Side-chain swaps in an antibody Fv against GreA

The starting design was an antibody Fv set against the transcription elongation factor GreA from Sphingobacteriales, mainly through CDR-H2, with help from CDR-H3 and CDR-L3. All structures and effects on binding described here were computed, and none was measured in a laboratory.

Target: MKIAQLILSKNDFELLQNHLNLSTKLSEFNKKKLSMELKTARVLKSEDMPGDVVSENSYVEIEDTESGQKYNFILVSPNKADYKTNKLSVLAPIGVALLGYRPGIVVDWEMPTGLRTFRIVSVKRTTELESEQ

Starting design: VH: QVQLVQSGAEVKKPGSSVKVSCKASGGSFSNKHLHWVRQAPGQGLEWMGIILIMFDYAYYNQRFKGRVTITADESTSTAYMELSSLRSEDTAVYYCARDGGEIKNPYILSVWGQGTLVTVSS VL: DIVMTQTPLSLSVTPGQPASISCRSSQSLLKGKDKNLLHWYLQKPGQSPQLLIYEGSNRFSGVPDRFSGSGSGTDFTLKISRVEAEDVGVYYCMQTLESPDTFGQGTKLEIK

The predicted pose of the binder on its target:
Amino acid sequence: MKIAQLILSKNDFELLQNHLNLSTKLSEFNKKKLSMELKTARVLKSEDMPGDVVSENSYVEIEDTESGQKYNFILVSPNKADYKTNKLSVLAPIGVALLGYRPGIVVDWEMPTGLRTFRIVSVKRTTELESEQ
Amino acid sequence: QVQLVQSGAEVKKPGSSVKVSCKASGGSFSNKHLHWVRQAPGQGLEWMGIILIMFDYAYYNQRFKGRVTITADESTSTAYMELSSLRSEDTAVYYCARDGGEIKNPYILSVWGQGTLVTVSS
Amino acid sequence: DIVMTQTPLSLSVTPGQPASISCRSSQSLLKGKDKNLLHWYLQKPGQSPQLLIYEGSNRFSGVPDRFSGSGSGTDFTLKISRVEAEDVGVYYCMQTLESPDTFGQGTKLEIK
Repeated sequence: MKIAQLILSKNDFELLQNHLNLSTKLSEFNKKKLSMELKTARVLKSEDMPGDVVSENSYVEIEDTESGQKYNFILVSPNKADYKTNKLSVLAPIGVALLGYRPGIVVDWEMPTGLRTFRIVSVKRTTELESEQ
Repeated sequence: QVQLVQSGAEVKKPGSSVKVSCKASGGSFSNKHLHWVRQAPGQGLEWMGIILIMFDYAYYNQRFKGRVTITADESTSTAYMELSSLRSEDTAVYYCARDGGEIKNPYILSVWGQGTLVTVSS
Repeated sequence: DIVMTQTPLSLSVTPGQPASISCRSSQSLLKGKDKNLLHWYLQKPGQSPQLLIYEGSNRFSGVPDRFSGSGSGTDFTLKISRVEAEDVGVYYCMQTLESPDTFGQGTKLEIK
């Protein structure tokens, strides 16, 4: 298993660490992967996060490498999830799998039905798309 | 053509839980959204929630938050709705529903299960 | 929550005559310039609901052309040009603009 060095905001790092420590739903594969990723992660202030790194408030496009099916969504804090606007919690399975990665990376994550592999096609900060309220 | 087949009728006591299954056949499963809708006797339809199956992520009508859990098992093409802390007013027919693939809008329910009657009585 | 109000709640119609059902929403269901997120279902006696009209005016595959939907924004109408015995049941409008999805109260159509 190749482990990339994640780049995480402080907030995203804390969310993932709490999830790793408290979740009873993570598979052994996902626990090991996430544990190693967090140990080597580079943690930055939100203002210093690169725009092409998956983080909270990222618009993300991915491709399932086996089927070629593409998906897109916006990652948000858990309390802001809204399926009508395609906003998924950063703690949803796909959010946990993708936080801290860049476009072009292939990410493995174990779903209930087996190992899935996604390619990150593009990442864009939603603050560039949405003006302030 | 997609078909949704639900588990059979159930009789439950107040305070217990029920788990209704919905098995899909004849079409894709993992890339779909699946909805649950209920109907109390003589009453209208009430949307309960949705699961984004690919992402294993569910959203609920706030009316049911805390009592409803919606899940899916991709290996068996089966979705589940579990309702806990049952009350007599939860007596209803429970439907699963989804798009059939002809319409590019996953919130339009063109395919429905046959319904599952859940009766809550002491 | 978006409140959906149907009128009438009950309809008794002679076969061959037209029928019209109104659905009003508490806020506009128009998304963008031209998409109304309002749908119509029929629940025949003892059956699951079935889709009739989607996005205001589009007839679903297999639905007879005597069914038509019209309206925009907050006011929508389902029309049946000639009611047949098989049209008996309860008609529901549904909005999918905003979570939770909500239905109208239903309109029961009977043959007189």

Numbering is sequential along each chain. Binder residues are marked heavy or light, and unmarked residues belong to GreA.

Heavy F55 lay on a hydrophobic patch of Y71, F73, L88 and I94, flanked by heavy M54 and heavy Y57. Heavy W47, I50, L52, Y59 and Y107 gathered around the target's loop residue Y83. Light D101 formed a salt bridge with K84, and heavy E74 formed another with R116.

1. Heavy M54R, F55Y and Y107F together were predicted to be strongly deleterious. No reliable pose emerged. Heavy M54 had touched Y71, R116 and F118, so arginine may have been repelled by R116, although the three swaps could not be separated.

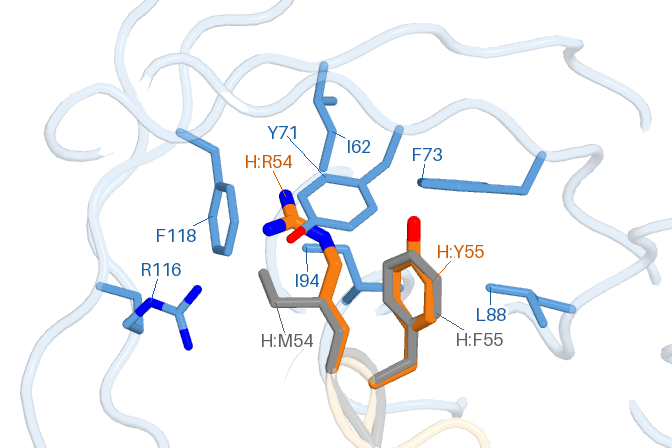
Heavy F55Y and M54R near Y71, F73 and R116, with old side chains gray, new ones orange and target residues blue. Throughout, dashed lines are the polar contacts of just the one model drawn; the text counts only contacts that most of the models share.

2. Light D101K was far inferior to the start by the score. The aspartate had hydrogen-bonded to Y83 and paired with K84. Reversing its charge probably turned attraction into repulsion, and the Fv could no longer be placed with confidence.

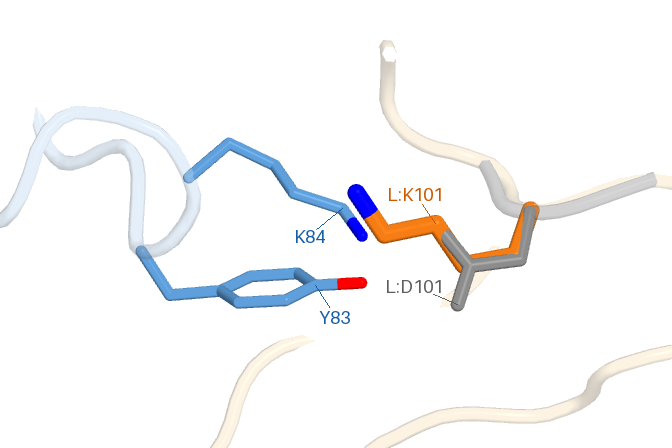
Light D101K beside Y83 and K84.

3. Heavy F55Y with heavy D56S was disfavored by the calculation. The tyrosine kept the hydrophobic contacts and added a hydrogen bond to the N72 backbone. The serine rested on P112, which the aspartate had only grazed. These apparent gains did not explain the decline.

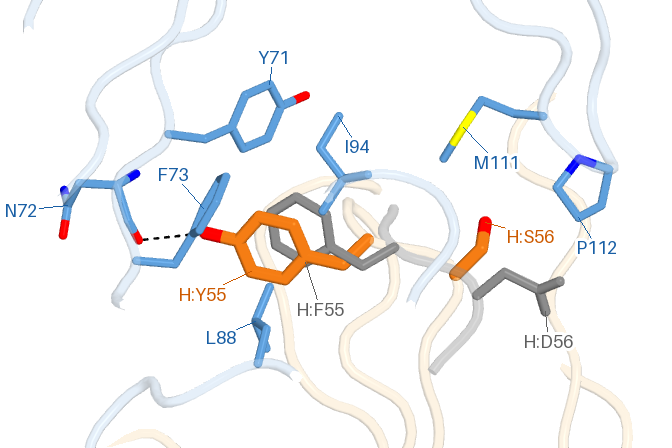
Heavy F55Y and D56S with Y71, N72, F73 and P112.

4. For heavy F55N, light S99K and light D101I, the predicted effect was strongly negative. The complex had no dependable pose. Plausible causes were the loss of a ring from the hydrophobic patch, the loss of the K84 salt bridge, and a new positive charge near K84.

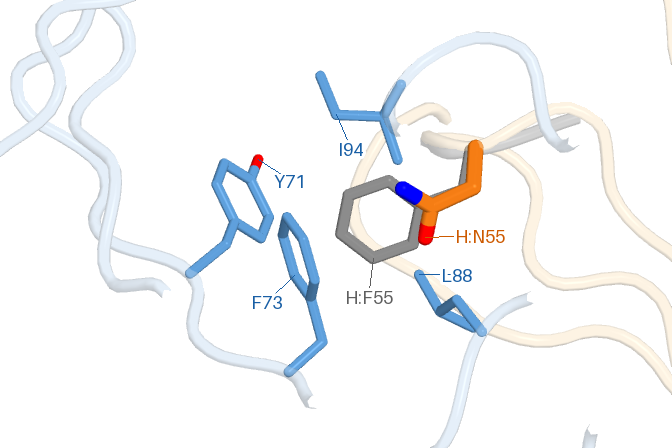
Heavy F55N among Y71, F73, L88 and I94.

5. Heavy S30R, F55Y and Y107F were predicted to be beneficial, and all were carried forward as the best design so far. Where serine had made no steady contact, heavy R30 formed a salt bridge with D64, despite lying near R116. Heavy Y55 again reached the N72 backbone. Heavy F107 gave up a hydrogen bond to the Y83 backbone but packed against Y83 and K84. The latter two swaps had also appeared in design 1, suggesting that the arginine's location mattered.

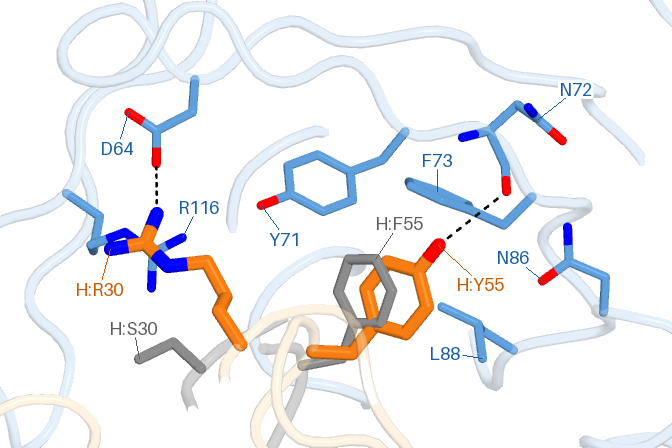
Heavy F55Y and S30R with D64, Y71, N72 and R116.

6. Heavy Y55Q with light T96D was far inferior by the score to the best design so far. No convincing pose remained. Glutamine lacked the ring that had covered the patch. Light T96 had bonded to K84 through its backbone, so an acidic side chain was not assured of reaching that lysine's charge.

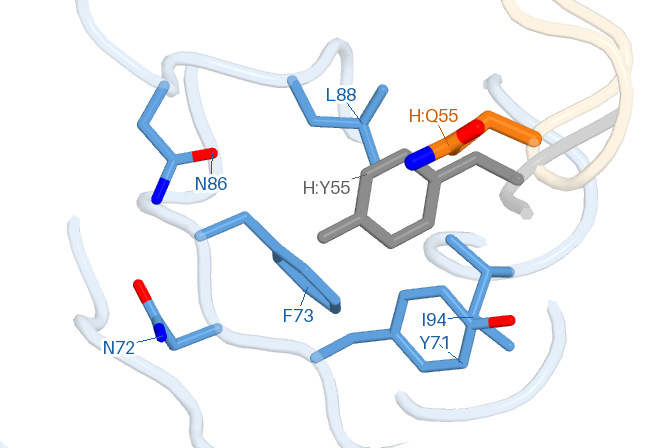
Heavy Y55Q near Y71, F73, L88 and I94.

7. Heavy L52Y and light L97D were strongly disfavored by the calculation. The heavy leucine had packed against Y83, while the light one had brushed K84. The new pose was uncertain, but tyrosine may have crowded the space around Y83.

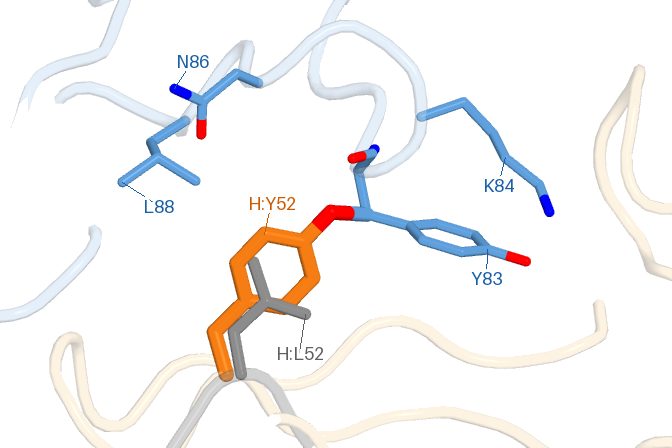
Heavy L52Y beside Y83, K84, N86 and L88.

8. Heavy N31S plus light S99I had a large negative predicted effect. Heavy N31 had only skimmed Q69 and Y71, and light S99 had rested against Y83. A branched isoleucine may have fitted poorly there, though no trustworthy pose was available to show it.

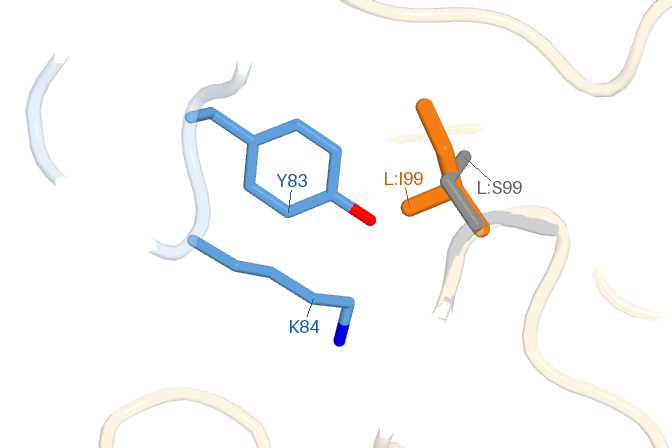
Light S99I next to Y83 and K84.

9. Heavy Y55H with light T96E was predicted to be highly deleterious. As in design 6, a more polar residue on the hydrophobic patch came with an acid at light 96, and the pose became unreliable. Either swap could have been responsible.

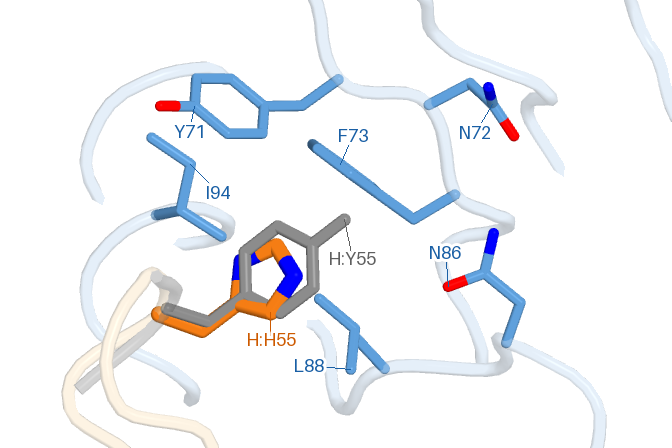
Heavy Y55H with Y71, F73, L88 and I94.

10. Heavy S110L was superior by the score and joined the best design so far. Neither residue at this CDR-H3 position made steady contact with GreA. Elsewhere, heavy N31 gained a hydrogen bond to Y71, and light S99 lost its packing on Y83. The benefit was presumably indirect, perhaps through the loop's shape.

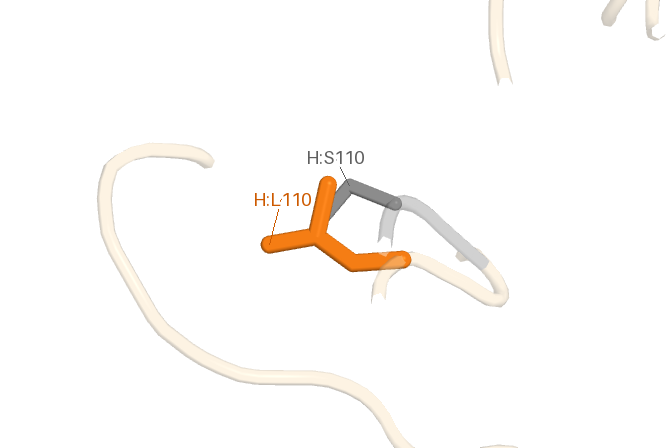
Heavy S110L, with no target residue close enough to draw.

11. The predicted effect of heavy M54R alone was strongly negative. Methionine had been lying against Y71, whereas arginine left no credible pose. This supported the suspicion from design 1 that positive charge was poorly tolerated at this spot near R116.

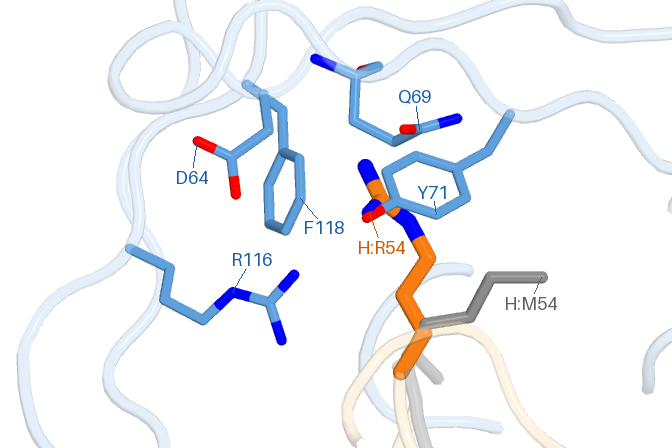
Heavy M54R near D64, Y71, R116 and F118.

12. Heavy M54Y with heavy Y57I was favored by the calculation and became the best design so far. Heavy Y54 kept the Y71 contact, packed against D64 and R116, and hydrogen-bonded to both, using its backbone for R116. Heavy I57 touched L88 and A92, where tyrosine had touched S89 and A92. Heavy R30 also gained a salt bridge with E66, while heavy N31 traded its Y71 hydrogen bond for packing. A ring with a polar tip seemed suited to the mixed aromatic and charged surface, but neither swap was tested alone.

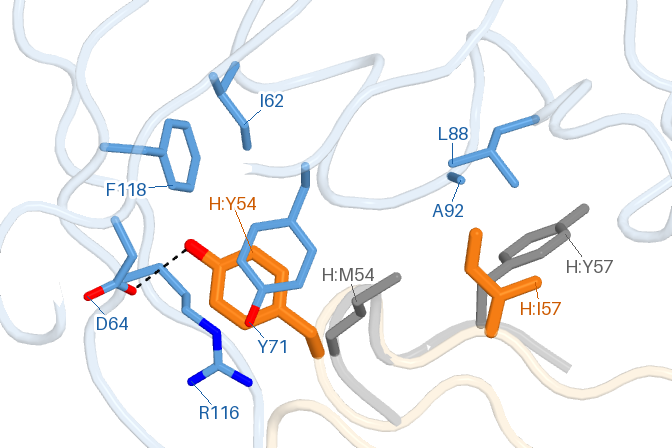
Heavy M54Y and Y57I with D64, Y71, L88, A92 and R116.

13. Heavy I53R with heavy Y55V was far inferior by the score. Valine retained L88 and I94 but lost Y71 and F73, apparently being too short to span the patch. The arginine, like the isoleucine before it, scarcely reached R116. Heavy D56 gained a salt bridge to R116, but heavy Y54 lost its D64 contacts and its packing against R116.

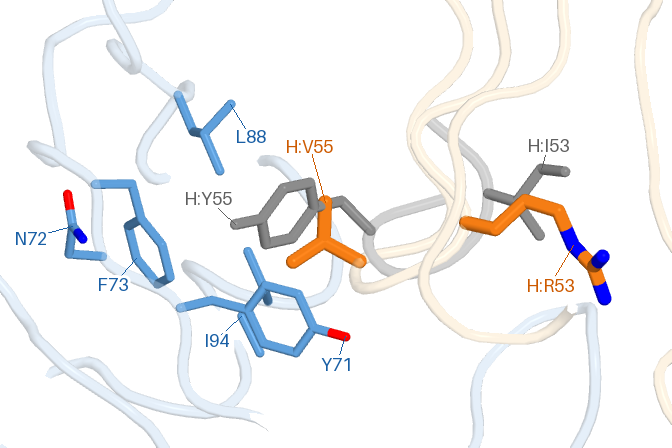
Heavy Y55V and I53R with Y71, F73, L88 and I94.

14. Heavy E102Y, heavy I103D and light D101L were predicted to be severely deleterious. The original residues had contacted Y71, Q69 and K84, respectively. The Fv now sat differently, with heavy Y102 against K10, F13 and E14, heavy D103 grazing K10, and light L101 without a steady partner. Losing the K84 salt bridge may have helped dislodge it.

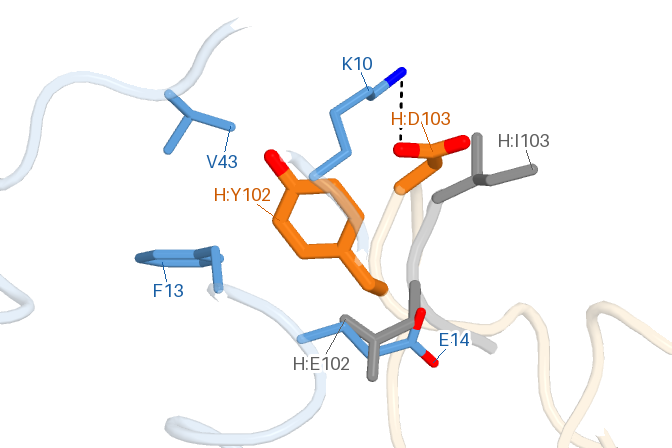
Heavy E102Y and I103D with K10, F13 and E14.

15. Heavy R30E with heavy I57V was predicted to be roughly neutral and was not kept. Glutamate lost the salt bridges to D64 and E66, and valine kept A92 but lost L88. Those bridges may have been worth little, or removing the repulsion from R116 may have offset their loss.

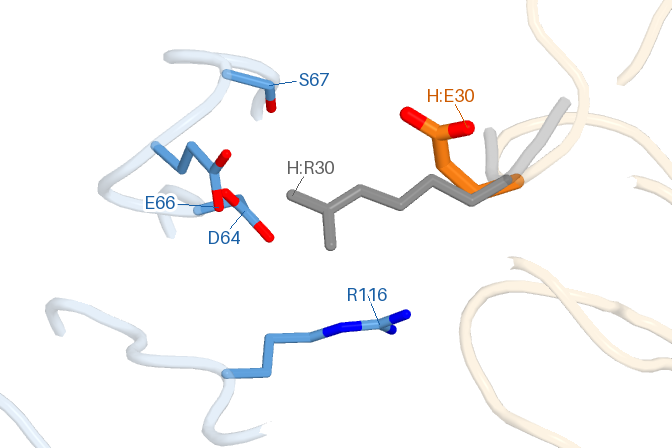
Heavy R30E near D64, E66 and R116.

16. Light D101Y was heavily disfavored by the calculation. It removed the charge that had paired with K84, and no reliable pose was found. Every replacement tried here was both larger than aspartate and not acidic, so size as well as charge may have mattered.

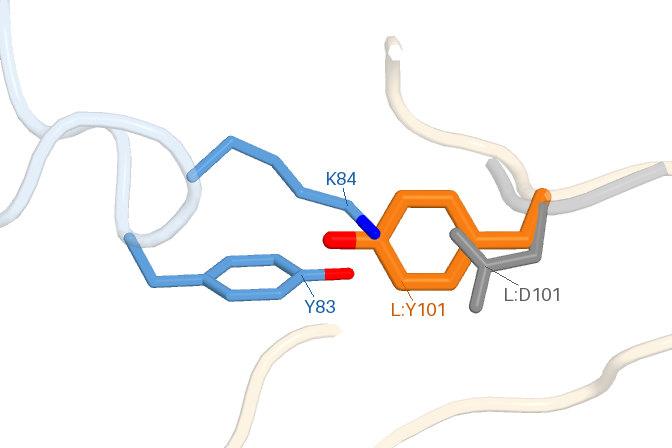
Light D101Y beside Y83 and K84.

The overall best was design 12, which carried heavy S30R, M54Y, F55Y, Y57I, Y107F and S110L with an unchanged light chain. It was far superior to the start by the score, and its interface was predicted with confidence.

Final design: VH: QVQLVQSGAEVKKPGSSVKVSCKASGGSFRNKHLHWVRQAPGQGLEWMGIILIYYDIAYYNQRFKGRVTITADESTSTAYMELSSLRSEDTAVYYCARDGGEIKNPFILLVWGQGTLVTVSS VL: DIVMTQTPLSLSVTPGQPASISCRSSQSLLKGKDKNLLHWYLQKPGQSPQLLIYEGSNRFSGVPDRFSGSGSGTDFTLKISRVEAEDVGVYYCMQTLESPDTFGQGTKLEIK

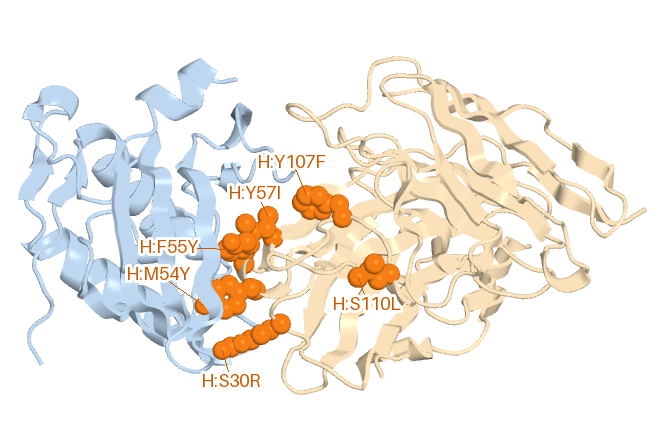
The final complex, with GreA pale blue, the Fv pale orange and side chains that differ from the start as orange spheres.

The predictions favored a binder that held two parts of GreA. On the Y71, F73, L88 and I94 patch, they preferred tyrosine or phenylalanine at heavy 55. Beside it, they favored the pairing of tyrosine at heavy 54, against D64 and R116, with isoleucine at heavy 57, against L88 and A92. At the Y83 and K84 loop, they favored aspartate at light 101, and the best design also had an aromatic ring at heavy 107 and small polar residues at light 96 and 99. Leucine at heavy 110 helped without steady contact, while arginine at heavy 30 appeared dispensable.

The clearest things to avoid were arginine at heavy 54 and replacing light D101. Smaller or more polar residues at heavy 55, acids at light 96 and extra bulk around Y83 were also disfavored, though only ever in combination with other swaps.